# Designing a minibinder for a DUF4440 domain-containing protein from Actinomycetota bacterium

Target: MNPNPDTAGRASSTIDLAELLQRYSDAWHRHDLDAIMSMHTDDTVFHLHNGNGAAVGAPQVREAFQLALAVYPDLSATQTAVEIGETHALVQSVMRSSAAGRVVEAEAVDVFRFVDGLISRKDTYLDTAALAG

Starting binder: NEMLEIIDEMIDALEELKRRDPDFSDFSFEAHLSSLETVRALVRAAAREGTADPAQVREILRRIVDIRMPNPDELNDVWRDIRRRMLALLRR

Folding the sequences together gives this model.
């Protein structure tokens, strides 16, 4: 059964989305904001579920990611589970940061939506109390 | 604490930007404010309790002052002065 690829043949197999998520993780580990944003659509949305509103559009999402990388300059994540669908993915991970000299770990879940092989939405749920220490 | 004073000036300038520029988004204001409040808490922890590493706190501040915000021309001098003073403090 062939899903309906509605845009320029960019609809990818689950394997292609797995490769995208690997490149995305690698870009975050390098703190390469340009590479990260290149994997998002222009109208991408990012929502960190911490009580604040969502970043809407690539400029706001870039701003949110830039601030996160500035506040947590050694931020890293180890994926513990990945479930990939046709247009979405769920990634469980353990996020780590030294948080200005204190090593903290927080479990996180990222829910991704994709359009044309690019991230159109990322929702992040994590234990912010563990990050505050 | 000189670092805390400059962080409070950054927050005041951010609030003034929000008041002056009706197109400065609620999201950008909240994101920058939350980040500055987090760093302010880390500076306090490093200064009062030794529960945060001062060198890491200074690195975080260095990165934050390099983030450029869209702002009206009449606030450019304020931001330039704040950035200059923070970077000078962080080099000592």
């Amino acid at each position: 059964m062939n899903p309906n690829p509605d845009t320029a043949g960019r609809a990818s197999s689950t394997i292609d989305l797995a490769e995208l998520l690997q490149r995305y993780s690698d870009a975050w580990h390098r703190h390469d904001l340009d590479a990260i944003m290149s994997m998002h659509t222009d109208d991408t949305v990012f929502h960190l579920h911490n009580g604040n509103g969502a970043a809407v559009g690539a400029p706001q999402v870039r701003e949110a990611f830039q601030l996160a990388l500035a506040v947590y300059p050694d931020l890293s994540a180890t994926q513990t589970a990945v479930e990939i669908g046709e247009t979405h993915a769920l990634v469980q991970s353990v996020m780590r940061s030294s948080a200005a000299g204190r090593v903290v770990e927080a479990e996180a879940v990222d829910v991704f939506r994709f359009v044309d092989g690019l991230i159109s939405r990322k929702d992040t749920y994590l234990d912010t109390a563990a990050l505050a220490g | 604490n000189e670092m805390l004073e400059i962080i409070d000036e950054m927050i005041d300038a951010l609030e003034e930007l929000k008041r002056r520029d009706p197109d400065f988004s609620d999201f950008s204001f909240e994101a920058h404010l939350s980040s500055l409040e987090t760093v302010r808490a880390l500076v306090r922890a490093a200064a009062r309790e030794g529960t945060a590493d001062p060198a890491q706190v200074r690195e975080i501040l260095r990165r934050i002052v390099d983030i450029r915000m869209p702002n009206p021309d009449e606030l450019n001098d304020v931001w330039r002065d704040i950035r200059r003073r923070m970077l000078a403090l962080l080099r000592r």

All structures and outcomes here are computed predictions, and none has been checked by experiment.

## Binder helices 2 and 3

Could mutating valine 57 to alanine cost the binder some of its grip on the target?

Prediction: Yes, the modelled grip loosens sharply, and the starting design remains the running best. In helix 3, binder Val57 only grazes target Ala100, yet the alanine variant has no reliable binding pose. So faint a contact does not explain the loss.

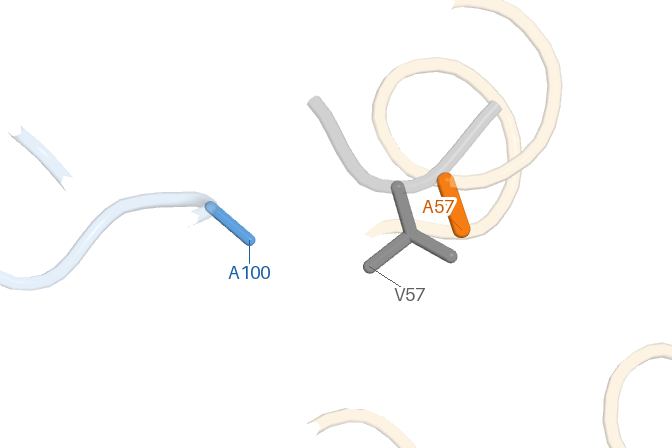
Valine 57 to alanine is overlaid on the earlier pose near target Ala100, with the old side chain gray, the new one orange and target residues blue. Throughout, dashed lines are the polar contacts of just the one model drawn; the description keeps to bonds found in a majority of the models.

Does alanine 31 to glutamine undermine what the running best already does well?

Prediction: Yes, it undermines the predicted binding. Binder Ala31, in helix 2, brushes target Leu67. Glutamine brushes target Ala64 too, but binder Ser25 loses its hydrogen bond to target Gln60. A longer, polar side chain may have little to offer these nonpolar neighbours.

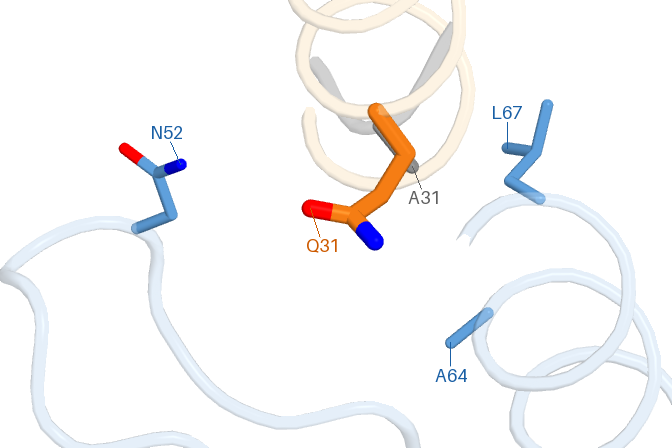
Alanine 31 to glutamine is shown with target Asn52, Ala64 and Leu67.

Is the binder improved by valine 57 to phenylalanine?

Prediction: It appears not; computed binding is far worse. The binder adopts a different pose, in which Phe57 rests against target Glu83 in place of valine's light touch on target Ala100. The ring may be too bulky for the original arrangement.

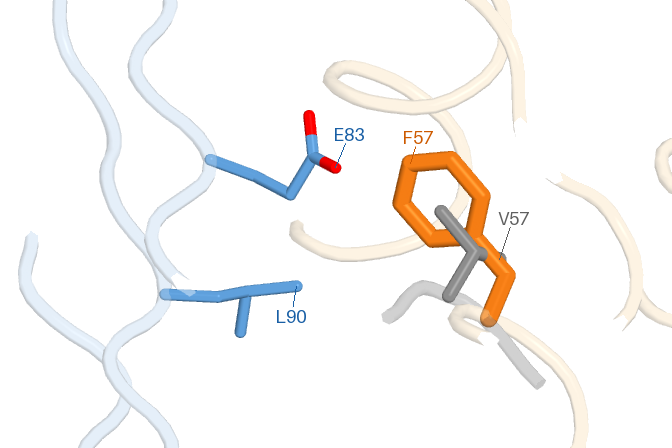
Valine 57 to phenylalanine is shown near target Glu83 and Leu90, with the old binder overlaid on the new pose.

Is arginine 63 to glutamate a gain or a loss for binding?

Prediction: Seemingly a large gain, and this variant becomes the running best. In helix 3, binder Arg63 lies against target Ala70 and Pro73, while glutamate keeps only Ala70. Elsewhere, binder Phe27 trades target Ala64 for target Glu63, and binder Ser25 loses its bond to target Gln60. Binder Val39 now meets target Val71, and binder Glu49 meets target Arg102.

The new glutamate forms no salt bridge, so the benefit may come from the way a shorter, oppositely charged side chain lets helix 2 settle along the target.

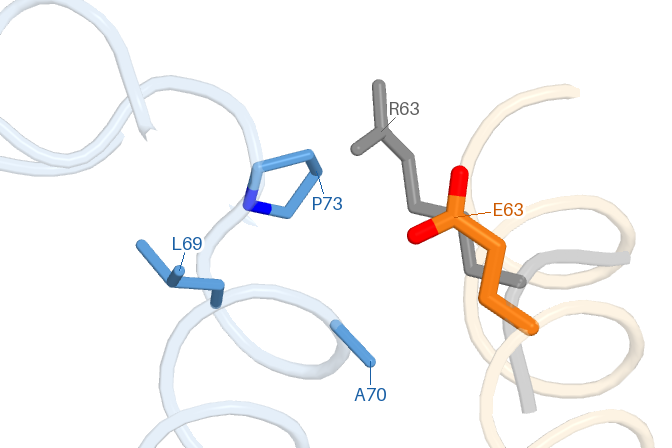
Arginine 63 to glutamate is shown with target Leu69, Ala70 and Pro73.

## The target's Asn52 loop and the patch around Val71

True or false: would glutamate 30 to arginine cost the binder some of its binding?

Prediction: True, the model has it losing binding. Binder Glu30, in helix 2, skims target Asn52 and Gly53, and arginine presses more closely on Asn52. Binder Ser25 regains its bond to target Gln60, and binder Phe27 moves from target Glu63 toward Gly53 and Ala64. However, binder Val39 and Glu49 lose their packing on target Val71 and Arg102. That wider shift probably matters more than the local contact.

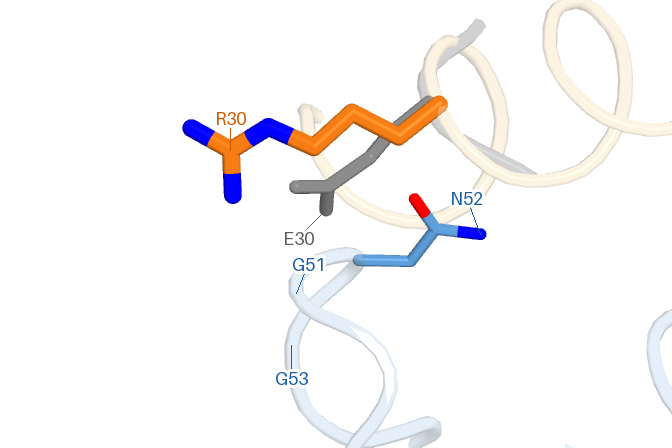
Glutamate 30 to arginine is shown with target Gly51, Asn52 and Gly53.

How does threonine 38 to phenylalanine alter the interaction with the target?

Prediction: The modelled interaction is diminished. Binder Thr38, midway along helix 2, lightly touches target Val71 and Tyr72, and phenylalanine packs against both. An aromatic ring would seem to suit this hydrophobic patch, and the contacts do not explain why it fares worse.

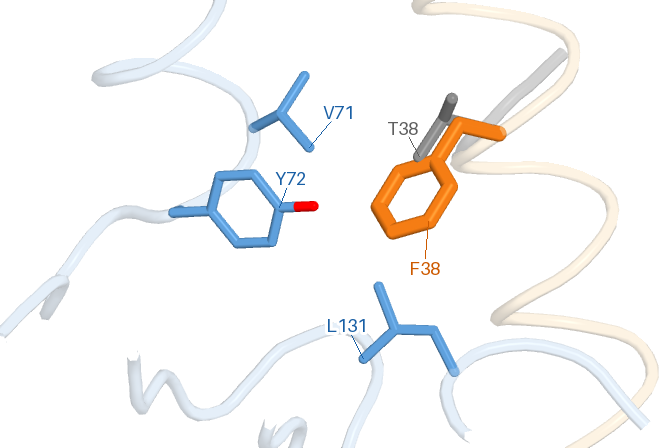
Threonine 38 to phenylalanine is shown with target Val71, Tyr72 and Leu131.

Could serine 35 to alanine loosen the binder's grip?

Prediction: Yes, the computed grip loosens greatly. Either side chain at this helix 2 position just grazes target Leu67 and Val71. Elsewhere, binder Val39 loses target Val71, binder Ala45 loses target Arg102, and binder Phe27 shifts from target Glu63 to Ala64, despite gains at binder Ser25 and His32. The serine hydroxyl may help position the helix, though it has no evident hydrogen bond to the target.

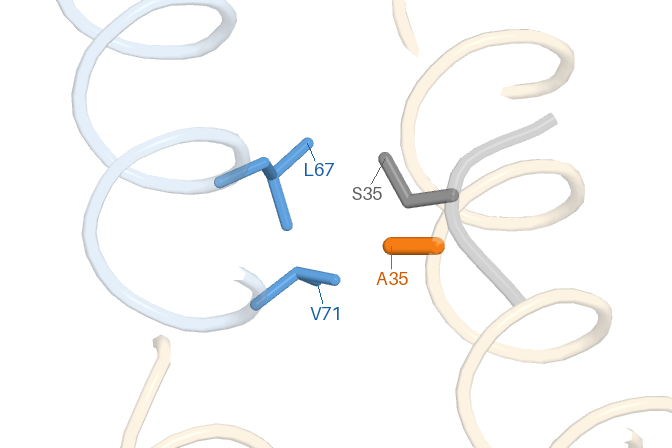
Serine 35 to alanine is shown with target Leu67 and Val71.

Does glutamate 63 to isoleucine undermine the running best?

Prediction: Yes, it severely undermines the expected binding. Binder Glu63 sits against target Ala70, whereas the isoleucine variant finds no dependable pose. Although the target is nonpolar here, the position may need glutamate's charge or flexibility more than a branched hydrocarbon.

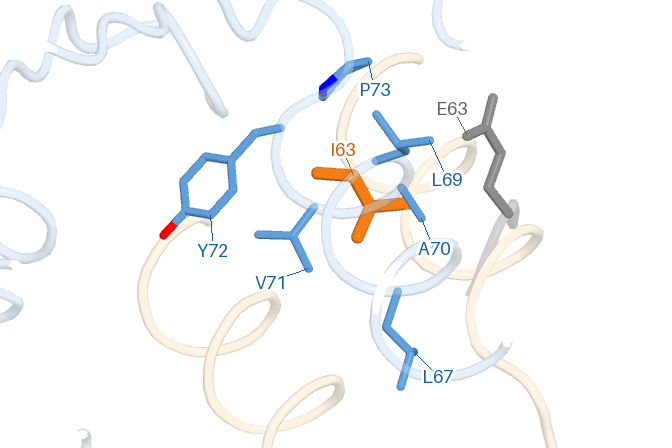
Glutamate 63 to isoleucine is overlaid on the earlier pose near target Leu67, Ala70, Val71 and Pro73.

Is the binder improved by glutamate 30 to alanine?

Prediction: It appears not; modelled binding worsens greatly. Alanine nestles against target Asn52, which binder Glu30 only skims, and binder Ser25 bonds to target Gln60 again. But binder Phe27 slides from target Gln60 and Glu63 to Gly53 and Ala64, and binder Val39 loses target Val71. A longer or polar side chain at position 30 may help keep the helix in place.

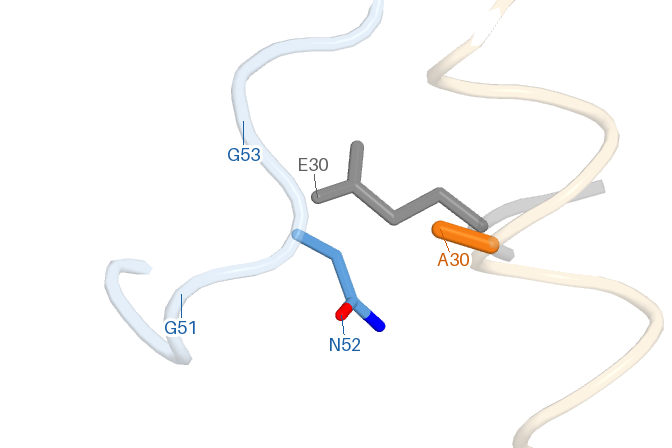
Glutamate 30 to alanine is shown with target Gly51, Asn52 and Gly53.

## The target's loop from Ala100 to Arg102 and its neighbours

Is arginine 48 to glutamine a gain or a loss for binding?

Prediction: Seemingly a large loss. Binder Arg48, late in helix 2, brushes the target's C-terminal Gly133, while glutamine makes no lasting contact. Binder Ala52 takes the place of Glu49 against target Arg102, binder Val39 loses target Val71, and binder Phe27 moves from target Glu63 to Ala64. Arginine's charge might steady the helix or attract the target's terminal carboxylate, but the contacts establish neither.

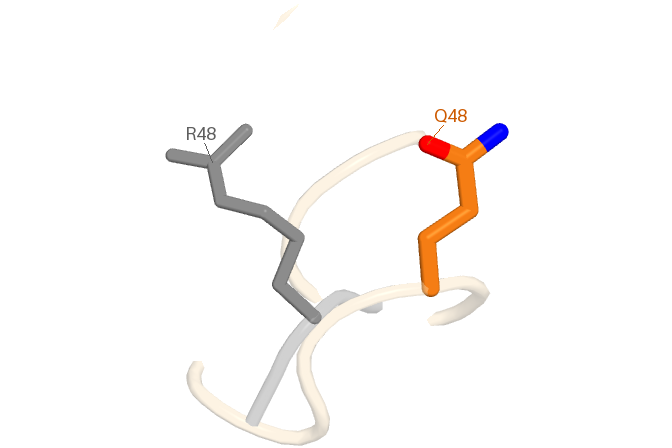
Arginine 48 to glutamine is shown with the old binder overlaid on the new pose and no target residue near enough to draw.

True or false: would alanine 45 to aspartate cost the binder some of its binding?

Prediction: True, much of the computed binding is lost. Binder Ala45, in helix 2, lies against target Arg102. Aspartate could in principle pair with that arginine, yet it holds no stable target contact. Binder Ser34 loses its hydrogen bond to target Asn52, and binder Phe27 leaves target Gln60 and Glu63 for Phe46, Asn52 and Gly53. This spot probably needs the close approach that a small, uncharged side chain allows.

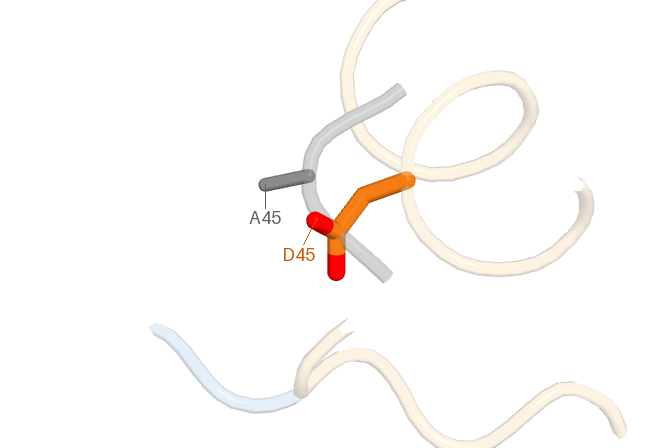
Alanine 45 to aspartate is shown with the old binder overlaid on the new pose and no target residue within drawing range.

How does valine 57 to alanine alter the interaction, now that the binder carries Glu63?

Prediction: The modelled interaction is enhanced, and this variant becomes the running best. Here binder Val57 presses on target Ala100, and alanine eases that to a light touch. Binder Gln56 gives up a hydrogen bond to the backbone of target Gly101, but binder Thr38, Leu42 and Ala46 gain packing on target Val71, Arg102 and Gly101, respectively.

The smaller side chain may let helix 2 draw closer. The same mutation fares very badly in the starting design, so its value apparently depends on the arrangement that comes with binder Glu63.

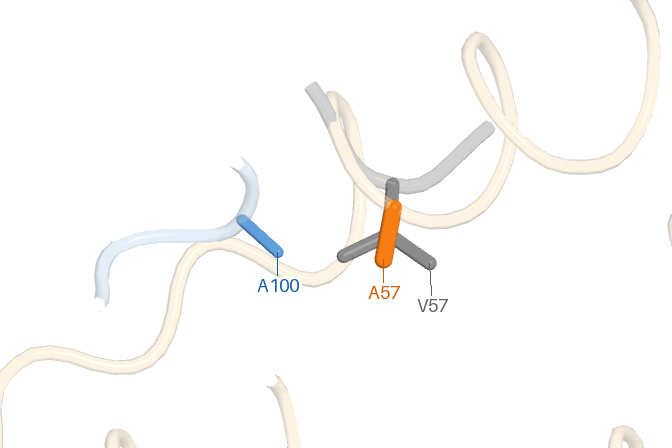
Valine 57 to alanine is shown with target Ala100.

With binder Ala57 in place, could glutamate 63 to isoleucine weaken the grip?

Prediction: Yes, the predicted grip again loosens sharply. Isoleucine contacts target Val71 and Pro73 instead of glutamate's partner, Ala70. Despite some new contacts elsewhere, binder Phe27, Leu42 and Ala46 lose their packing on target Glu63, Tyr72 and Gly101, respectively. Isoleucine seems to find hydrophobic partners at the expense of the wider fit.

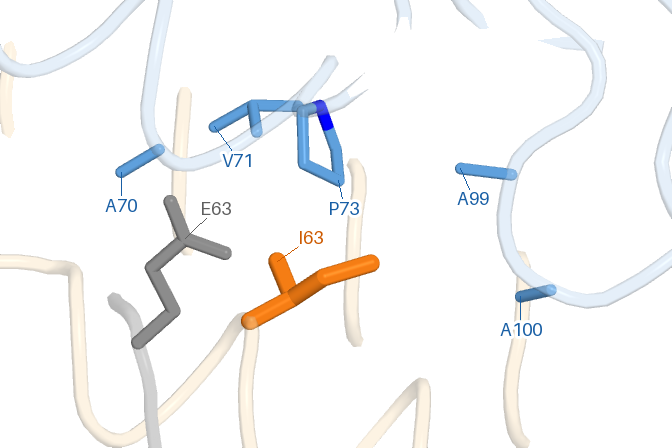
Glutamate 63 to isoleucine is shown near target Ala70, Val71 and Pro73, with the old binder overlaid on the new pose.

## The start of helix 2 and the start of helix 3

Does phenylalanine 27 to serine undermine what the running best does well?

Prediction: Yes, it heavily undermines the computed binding. Binder Phe27, early in helix 2, spreads across target Ala55, Gln60 and Glu63, while serine keeps no firm contact. Binder Ser28 loses its hydrogen bond to target Glu63, and binder Thr38 and Ile60 lose packing on target Val71 and Pro73. The ring probably anchors the helix with a broad surface that serine cannot supply.

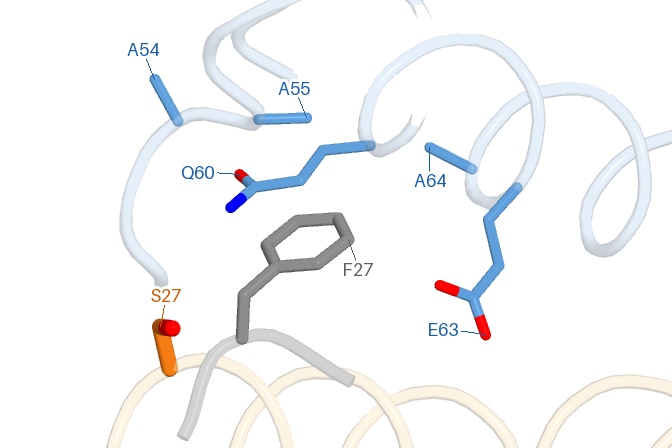
Phenylalanine 27 to serine is shown with target Ala54, Ala55, Gln60, Glu63 and Ala64.

Is the binder improved by glutamate 30 to aspartate?

Prediction: It appears not; modelled binding is about the same, so Glu30 stays. Binder Glu30 now rests on target Asn52, while aspartate hydrogen-bonds to it through its own backbone. Binder Phe27 trades target Glu63 for Ala54 and Ala64, and binder Glu63 loses target Ala70. These changes may roughly cancel.

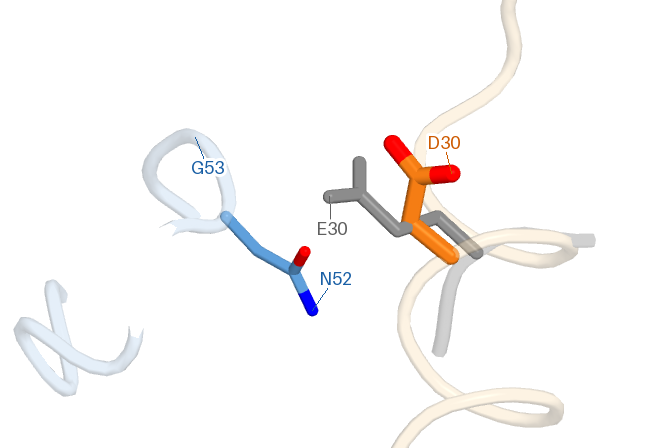
Glutamate 30 to aspartate is shown with target Asn52 and Gly53.

Is glutamine 56 to asparagine a gain or a loss for binding?

Prediction: Seemingly neither; it is a wash in the model, and Gln56 stays. Early in helix 3, binder Gln56 hydrogen-bonds to the backbone of target Ala100. Asparagine keeps that bond and also packs against the residue, which suggests that either amide can do the job.

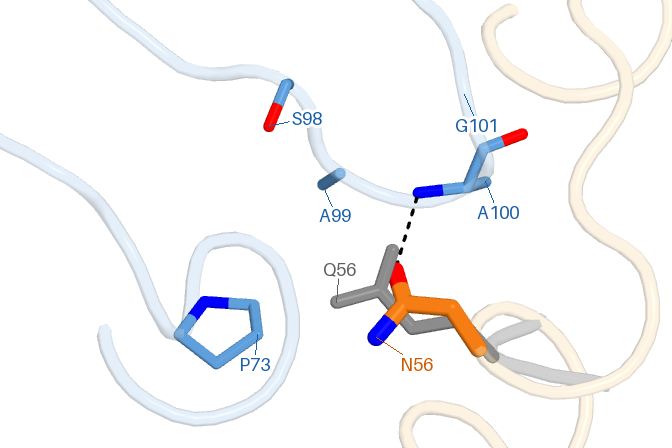
Glutamine 56 to asparagine is shown with target Ala99, Ala100 and Gly101.

True or false: with binder Ala57 present, would glutamate 30 to arginine cost some binding?

Prediction: False; computed binding is roughly retained, and the running best is unchanged. Arginine replaces glutamate's packing on target Asn52 with a hydrogen bond to that residue's backbone. This time the other contacts hold, suggesting that the Ala57 design accepts either charge here.

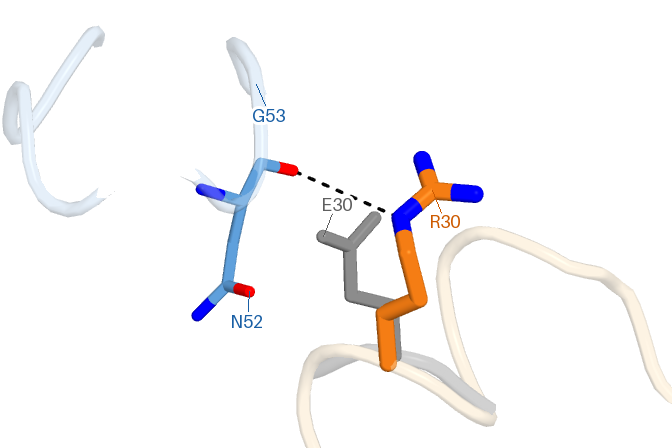
Glutamate 30 to arginine is shown with target Asn52 and Gly53.

## What this target wants from a binder

The best design carries arginine 63 to glutamate and valine 57 to alanine. It has a confidently modelled interface and is predicted to bind far better than the starting design.

Final binder: NEMLEIIDEMIDALEELKRRDPDFSDFSFEAHLSSLETVRALVRAAAREGTADPAQAREILREIVDIRMPNPDELNDVWRDIRRRMLALLRR

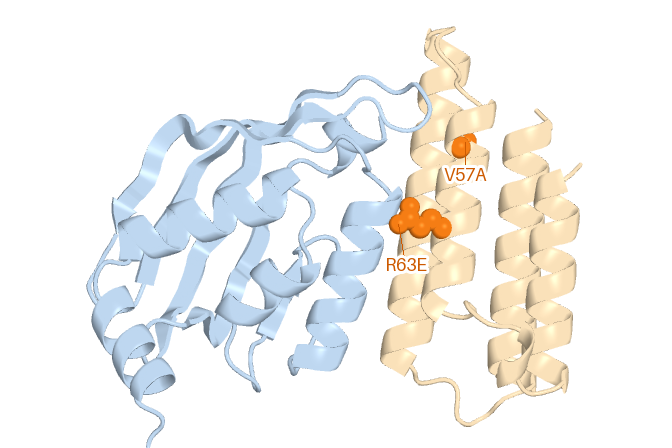
The whole final complex is shown with the target pale blue, the binder pale orange and the side chains of binder Ala57 and Glu63 as orange spheres.

The predictions favor a helix 2 held at both ends. At one end, binder Phe27 provides a large ring over target Ala55, Gln60 and Glu63, while binder Ser28 and His32 hydrogen-bond to target Glu63, and binder Ser34 to target Asn52. At the other, binder Leu42, Ala45 and Ala46 lie against target Arg102, which forms a salt bridge with binder Glu49. Between them, binder Thr38 and Val39 cover target Val71.

In helix 3, they favor glutamate at position 63 and, alongside it, a small alanine at 57. Either amide at 56 can bond to the backbone of target Ala100, and binder Thr51 and Asp53 add bonds to the same loop. Binder Ile60, Ile64 and Ile67 supply hydrophobic packing along the target from Gln66 to Pro73, though no variant probes them.

They also favor keeping binder Ala31, Ser35 and Arg48, despite their light contacts, and a polar side chain at 30. They disfavor serine at 27, alanine at 30, phenylalanine at 38 or 57, aspartate at 45 and isoleucine at 63. Closer packing at one position is repeatedly no guide to predicted binding, so judge each mutation by the whole interface and the design that carries it.